# Changing a minibinder against an IS200-like transposase domain

The starting design is a 65-residue, largely helical minibinder that lays a short strand along the edge of a sheet in its target, a bacterial transposase IS200-like domain-containing protein. All structures and binding outcomes here come from computation, not measurement.

Target sequence: MKEESEIRRRRSMRLKDYDYSREGMYFVTVVTHQRTELFGQLDNGQVKLNDFGHLVLLEWEQTAKMRPNIELDQMVIMPNHIHGIIAIIEAKGVCQYAPTKRRSPSQTIGSIIRGFKSTTTSRINKLRNSPGQMVWQRNYYDHIIRNEDDLNEGRRYILNNPFKWHLDKENPANL

Starting design: DSFFELLSQTDEDTIRKNVGKLMKEFGLHYDDDEEMDEEEYEENIENFEEIILDMRRQLKAQREQ

The two are predicted to dock like this:
């Protein structure tokens, strides 16, 4: 039986037996449409955000204010993508690393990312006078953080990310 | 014990050959329940591969300091 071929035929990457509405910590990555460098440029080892980049940062920070079960951890805005760690918690106190139970649709990682994308798209297109133009890819990527070591490594990657990008020979922005 | 540690310890050729397995650790999710055409799906796979390889390179650089 070829489970992998069935997934490819449907063209969906959702894990069939995973409940994306569960509490836990998620390392998320969201990429711009066509990897366009909309949010700024690397300059001397730092990301210099433009107006779009600052808008995205503001909207990311607002994500938790309207959702009492969401806590934001580290995040970084790169010219053509973002990384962030989002904690979905059931009650005040300790967030569990492994998801344990189903949540309402408005509290899933997918709904959080969709709201963020919708708001940033609307505001960016208003600034650039381009209604209906895409800002983001129609997807996102997540990694479910499994334990404390995994969390600390993800945090460290995010904090160091903008400092290391431009030095890699694989970075297309180098001359 | 850590996905990021494992990623830093895996060579690039192995990553390129095993992108599908790595995507189980980084789940690809569509914003809507609409199906993508095959070209968009392949582009998303390529984007994921580039993201993972960049992460690996940066993680290795951090360890070698």
């Amino acid at each position: 039986m070829k489970e992998e071929s069935e997934i490819r035929r449907r063209r969906s990457m959702r894990l069939k037996d995973y409940d994306y509405s569960r509490e836990g910590m998620y390392f998320v990555t969201v990429v711009t449409h066509q990897r366009t460098e909309l949010f700024g440029q690397l300059d001397n080892g730092q990301v210099k955000l433009n107006d779009f980049g600052h808008l995205v940062l503001l909207e990311w920070e607002q994500t938790a204010k309207m959702r009492p079960n969401i806590e934001l951890d580290q995040m970084v805005i790169m010219p053509n993508h973002i990384h962030g760690i989002i904690a979905i918690i059931e009650a005040k106190g300790v967030c569990q690393y492994a998801p344990t139970k189903r949540r309402s649709p408005s509290q899933t990682i997918g709904s959080i990312i969709r709201g963020f994308k919708s708001t940033t798209t609307s505001r960016i297109n208003k600034l650039r006078n381009s209604p209906g133009q895409m800002v983001w890819q129609r997807n996102y990527y997540d990694h479910i953080i499994r334990n404390e070591d995994d969390l600390n490594e993800g945090r460290r990657y995010i904090l160091n990310n903008p400092f290391k990008w431009h030095l890699d020979k694989e970075n297309p922005a180098n001359l | 014990d850590s996905f990021f540690e494992l990623l830093s310890q895996t060579d690039e050729d192995t990553i390129r050959k095993n992108v599908g397995k790595l995507m189980k650790e980084f789940g690809l999710h569509y914003d809507d329940d609409e199906e993508m055409d095959e070209e968009e799906y392949e582009e998303n796979i390529e984007n994921f591969e580039e993201i993972i390889l960049d992460m690996r390179r940066q993680l290795k650089a951090q360890r070698e300091q």

Residues belong to the binder unless marked as the target's. G27, H29 and D31 make backbone hydrogen bonds to target D142, Y140 and R138, respectively, and nearby acidic side chains pair with target K117 and R138. Near the N terminus, F3 and F4 lie against target H143. The long fourth helix runs past target Y141, F27 and Y157. Each variant is made from, and compared with, the working design, the best one so far.

## Variant 1: F48Y

F48Y is expected to reduce affinity sharply. Both rings, on the fourth helix, rest against target Y141, so the local contacts do not explain the drop. The added hydroxyl may be costly to bury, and the distant N terminus also loses hydrogen bonds. The starting design is kept.

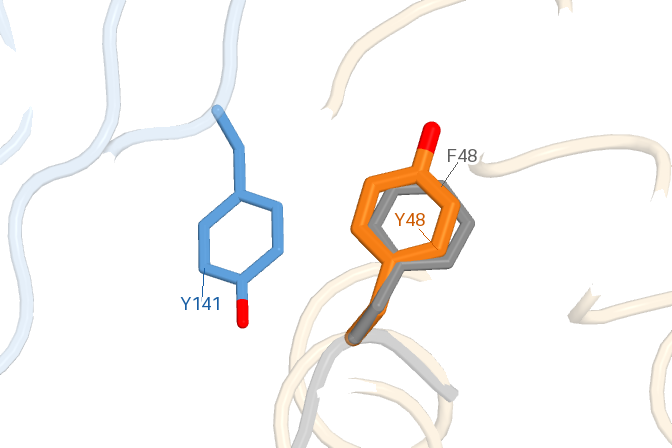
F48Y beside target Y141, with the old side chain in gray, the new one in orange and target residues in blue. In every panel, a dashed line is a polar contact in that particular model; the description keeps to bonds found in a majority of the models.

## Variant 2: S2T and D31H

With S2T and D31H, computed binding goes up. T2 stays against target D149 and D150, but its hydrogen bond moves from target D150 to E153. H31 gives up the aspartate's salt bridge to target K117 and takes over the former role of H29, bonding to the backbone of target Y140 and to target D142. H29 now pairs with the backbone of target D142, so the strand has slid two residues into a new register. Neither change is tested alone, and both enter the working design.

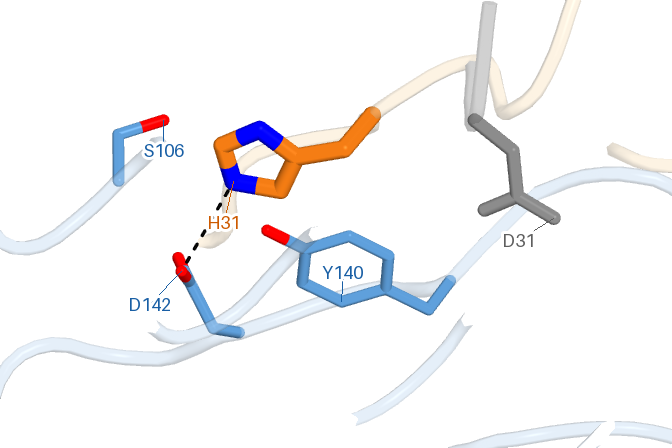
D31H with target S106, Y140 and D142, the old binder laid onto the new pose.

## Variant 3: L28V

L28V leaves computed binding about the same. Just before the strand, leucine lies against target H143, whereas the shorter valine meets target N139 and Y141. The new contacts may offset losses at T2 and D33. L28 is retained.

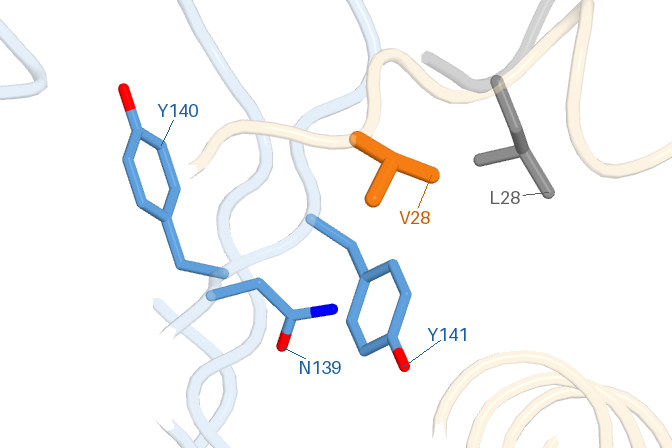
L28V with target N139, Y140 and Y141, the old binder laid onto the new pose.

## Variant 4: E35D

No appreciable change in affinity is expected from E35D. In the loop after the strand, glutamate only grazes target R138, while aspartate forms a salt bridge with it. However, D33 trades its bridge to target K117 for one to target R138, so the charge pairing seems merely rearranged. E35 stays.

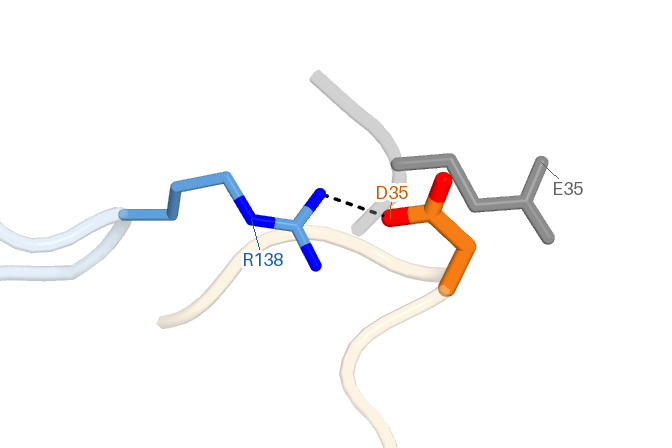
E35D beside target R138.

## Variant 5: F4M and E5Y

Computed binding goes down with F4M and E5Y. In the first helix, M4 keeps the phenylalanine's contacts with target F27 and E153 but exchanges target G154 for Y157. Y5 removes a negative charge near target E153, though it scarcely reaches that residue. The strand slips back to its starting register. Losing the rigid ring at position 4 may outweigh the relief of repulsion, but the effects cannot be separated. Neither change is kept.

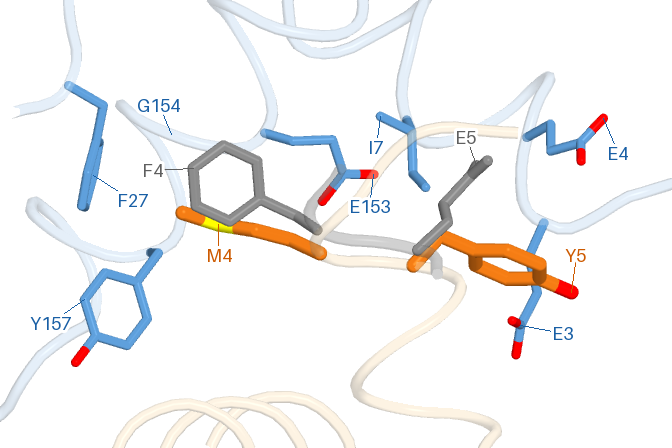
F4M and E5Y with target residues including F27, E153, G154 and Y157.

## Variant 6: I51M

I51M is expected to reduce affinity greatly. From the fourth helix, isoleucine nestles among target V31, R35 and H81. Methionine lies against target T29 and Y141 instead, and the binder repositions. Both side chains are hydrophobic, so the compact, branched shape of isoleucine probably matters. I51 remains.

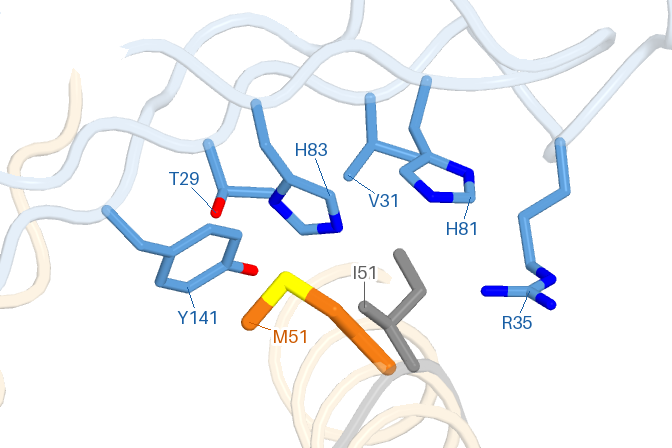
I51M with target T29, V31, R35, H81, H83 and Y141.

## Variant 7: M55V

After M55V, computed binding goes down steeply. One helical turn beyond I51, methionine spans target F27, H83 and Y157. Valine reaches only target Y157, and the binder settles differently. This aromatic patch appears to need a long side chain, and M55 is kept.

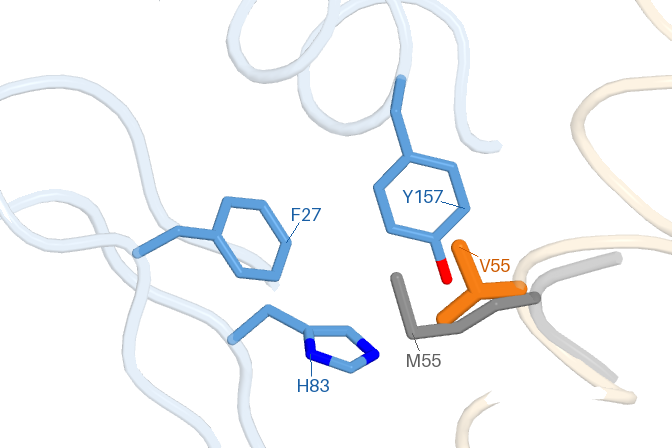
M55V with target F27, H83 and Y157.

## Variant 8: D33Y

A large reduction in affinity is expected from D33Y. The loop aspartate forms a salt bridge with target K117 and hydrogen bonds to the backbone of target R138 and N139. Tyrosine makes no lasting contact, and the binder moves. A bulky, neutral ring evidently cannot replace the carboxylate as an anchor, so D33 stays.

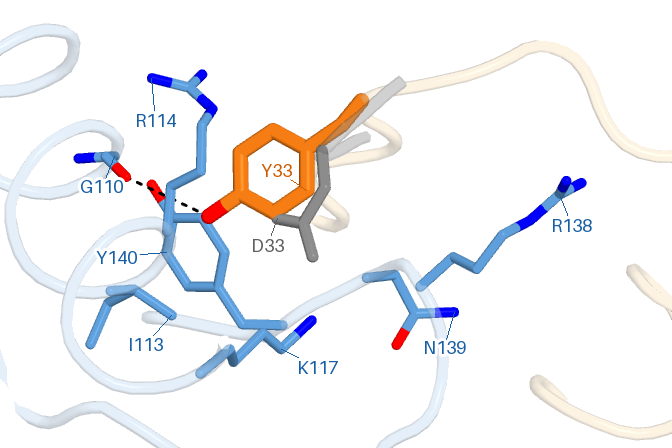
D33Y with target residues including K117, R138, N139 and Y140.

## Variant 9: F3Y, E25D, E34Q and I51S

Together, F3Y, E25D, E34Q and I51S send computed binding far down. Y3 still meets target H143, and position 25 remains peripheral. Q34 loses the glutamate's salt bridge to target R138. S51 hydrogen-bonds to target R35 and touches target Y141, but leaves target V31 and H81. That loss echoes I51M, although no single change can be blamed. The whole set is discarded.

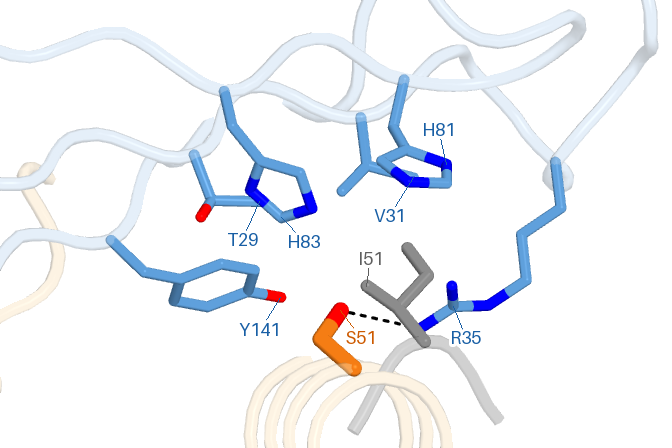
I51S with target T29, V31, R35, H81, H83 and Y141.

## Variant 10: E5A, F26M, E40T and Q62K

The combination of E5A, F26M, E40T and Q62K is expected to reduce affinity severely. A5 removes a like charge near target E153, M26 remains marginal, and K62 moves a hydrogen bond from the backbone of target Y157 to that of target N160. T40 loses the salt bridge to target R138, while D33 lets go of target K117. A weakened acidic cluster is a plausible, unisolated cause. The working design stands.

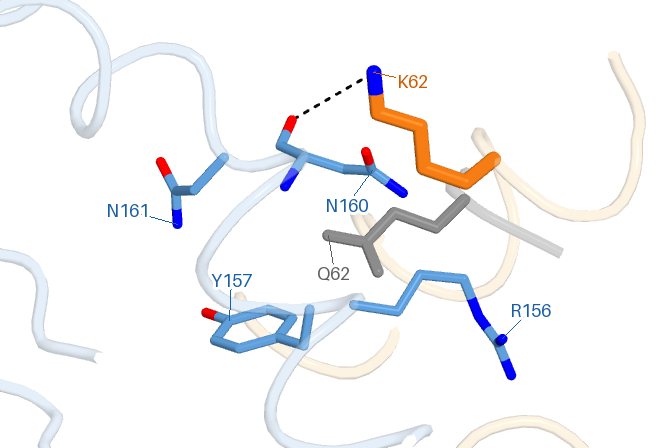
Q62K with target R156, Y157, N160 and N161.

## Variant 11: F26Y, Q58Y, L59V and R63L

Computed binding goes down when F26Y, Q58Y, L59V and R63L are combined. Y26 stays clear of the target. Late in the fourth helix, Y58 keeps contact with target Y157 and adds target N160, but loses the hydrogen bond to target N161. V59 no longer reaches target Y157, and L63 cannot pair with target E153. The helix end may be less well held, and none of these changes is adopted.

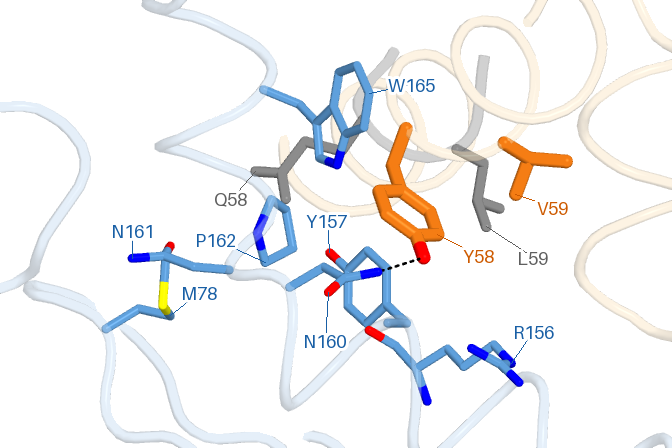
Q58Y and L59V with target residues including Y157, N160, N161 and W165.

## Variant 12: R63K

With R63K, computed binding is essentially unchanged. Arginine forms a salt bridge with target E153, whereas lysine finds no stable partner. This bridge near the C terminus seems to contribute little, as is common for exposed ion pairs. R63 is retained.

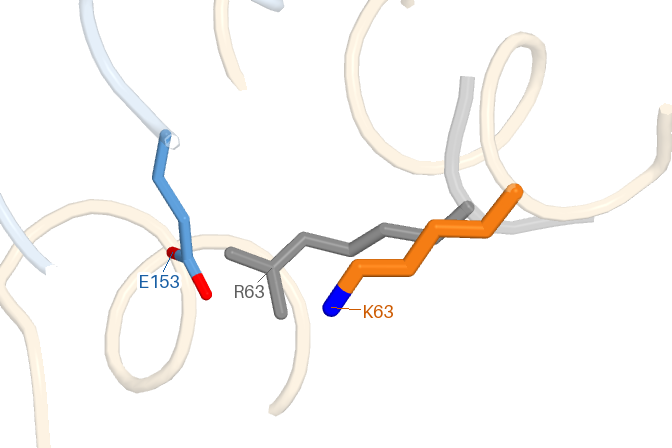
R63K beside target E153.

## Variant 13: F3R

F3R is expected to reduce affinity substantially. Arginine still lies against target H143, but it brings a positive charge close to target R146. Repulsion may help dislodge the binder: T2 loses its hydrogen bond, and the strand returns to its starting register. F3 stays.

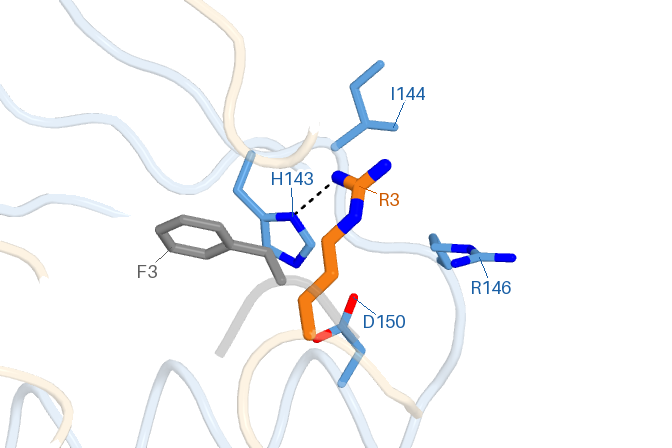
F3R with target H143, I144, R146 and D150.

## Variant 14: T2R, G27L, E40K and F48L

With T2R, G27L, E40K and F48L, computed binding goes down drastically. The complex cannot be placed reliably, so the new contacts are unknown. Beforehand, T2 bonds to target E153, G27 skims the target's strand, E40 pairs with target R138, and F48 lies against target T29 and Y141. Charge reversal at position 40 or crowding at position 27 could contribute. None of the changes is kept.

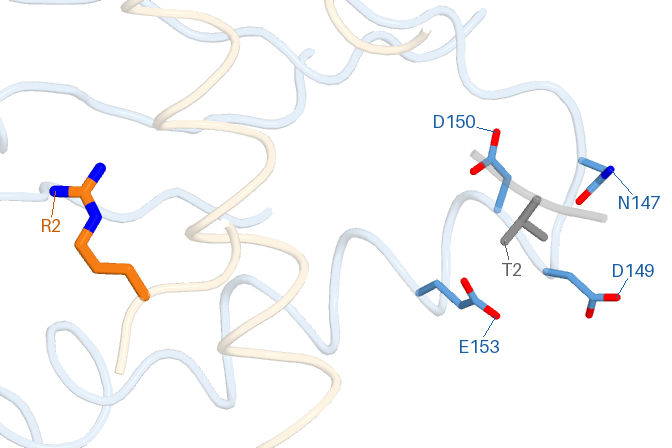
T2R with target N147, D149, D150 and E153, the variant laid onto the earlier design's pose.

## Variant 15: N47Q

N47Q is expected to enhance affinity. On the fourth helix, asparagine touches and hydrogen-bonds to target R35. Glutamine, one methylene longer, lies along target Q34 and R35 and bonds to target Q137. The extra reach probably lets the amide bridge these two target loops. Q47 joins the working design.

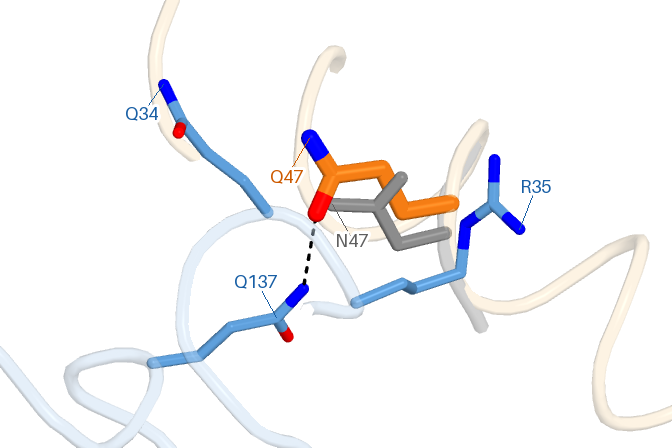
N47Q with target Q34, R35 and Q137.

## Variant 16: E35D

Applied to the design carrying Q47, E35D makes computed binding go down. Glutamate has no persistent contact here, and aspartate only brushes target R138, without the salt bridge of variant 4. The contacts offer no clear reason for the decline. E35 remains.

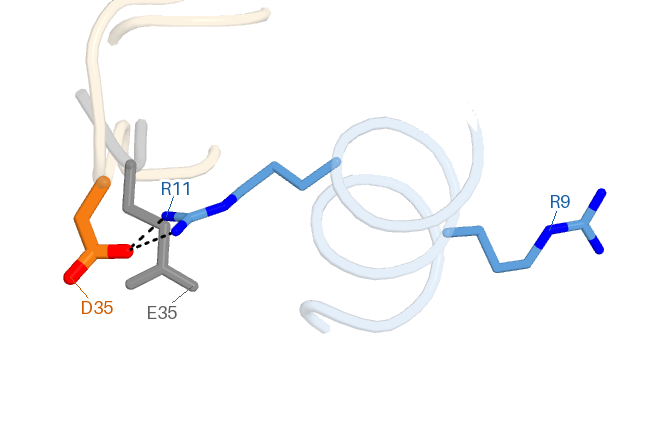
E35D with target R9 and R11.

## Variant 17: Y30E

Y30E is expected to reduce affinity. The strand tyrosine rests against target Y141. Glutamate keeps that contact and adds a hydrogen bond to target N139, while D33 loses packing against target R138. The new bond may not repay the loss of the ring in this setting. The working design keeps Y30.

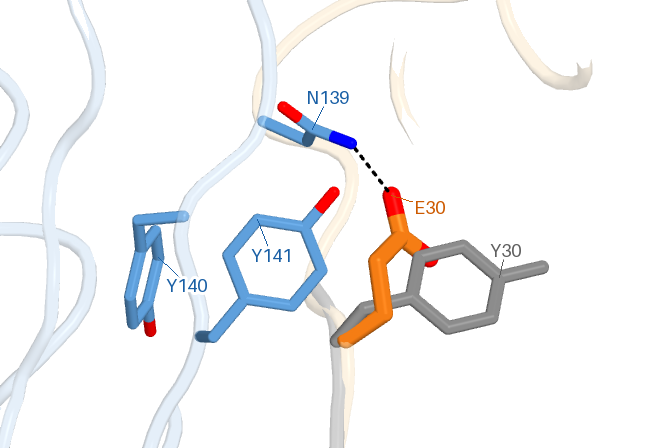
Y30E with target N139, Y140 and Y141.

## Variant 18: Y30E, D33E, Y41K and Q58V

Combining Y30E, D33E, Y41K and Q58V makes computed binding go up. E30 makes the same contacts as in variant 17. E33 preserves the salt bridge to target K117 and the backbone bond to target R138, and also reaches target Y140. Position 41 stays off the interface. V58 gives up the hydrogen bond to target N161 for a nonpolar seat among target Y157, P162 and W165.

Since Y30E alone lowers predicted affinity, the other changes apparently outweigh its cost or alter its setting, though none can be credited individually. All four are carried forward.

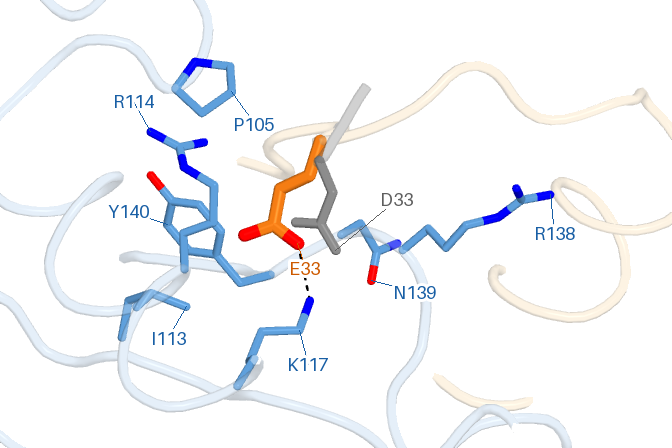
D33E with target residues including K117, R138, N139 and Y140.

## The resulting design

Variant 18 is the best overall. It carries S2T, Y30E, D31H, D33E, Y41K, N47Q and Q58V, its interface is confidently modelled, and its computed binding is far above that of the starting design.

Final design: DTFFELLSQTDEDTIRKNVGKLMKEFGLHEHDEEEMDEEEKEENIEQFEEIILDMRRVLKAQREQ

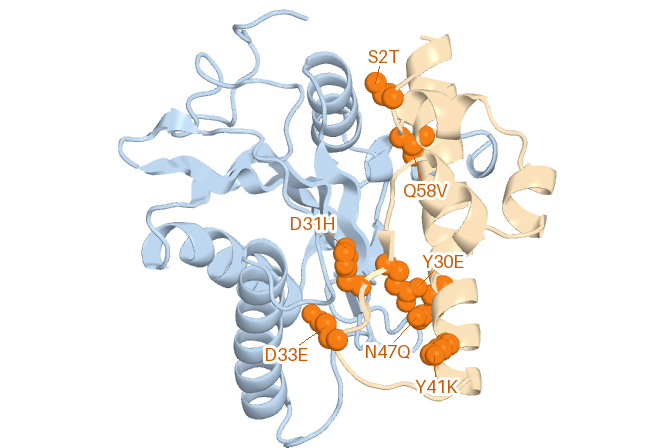
The whole final complex, with the target in pale blue, the binder in pale orange and side chains that differ from the start as orange spheres.

## What this target wants from a binder

The predictions favor a strand paired with the target's sheet edge, with H29 opposite target D142 and H31 opposite target Y140. Next to it, they favor an acid at position 33 for target K117, with E34 and E40 facing target R138. Variants that remove these charges all lose predicted affinity, though only position 33 is tested alone.

Along the fourth helix, the predictions favor closely matched shapes: glutamine at 47 to reach target Q137, phenylalanine at 48 against target Y141, branched isoleucine at 51 beside target V31 and H81, and long methionine at 55 across target F27 and Y157. Valine at 58 against target P162 and W165, and phenylalanines at 3 and 4, also belong to the favored design, with less direct evidence. Positions 28 and 63 tolerate conservative changes.

The computed outcomes argue against a positive charge at position 3 near target R146, tyrosine at 33 or 48, and reshaping or shortening the side chains at 51 and 55. They also warn against judging a change by an added salt bridge or hydrogen bond alone, since its predicted effect depends on the rest of the binder.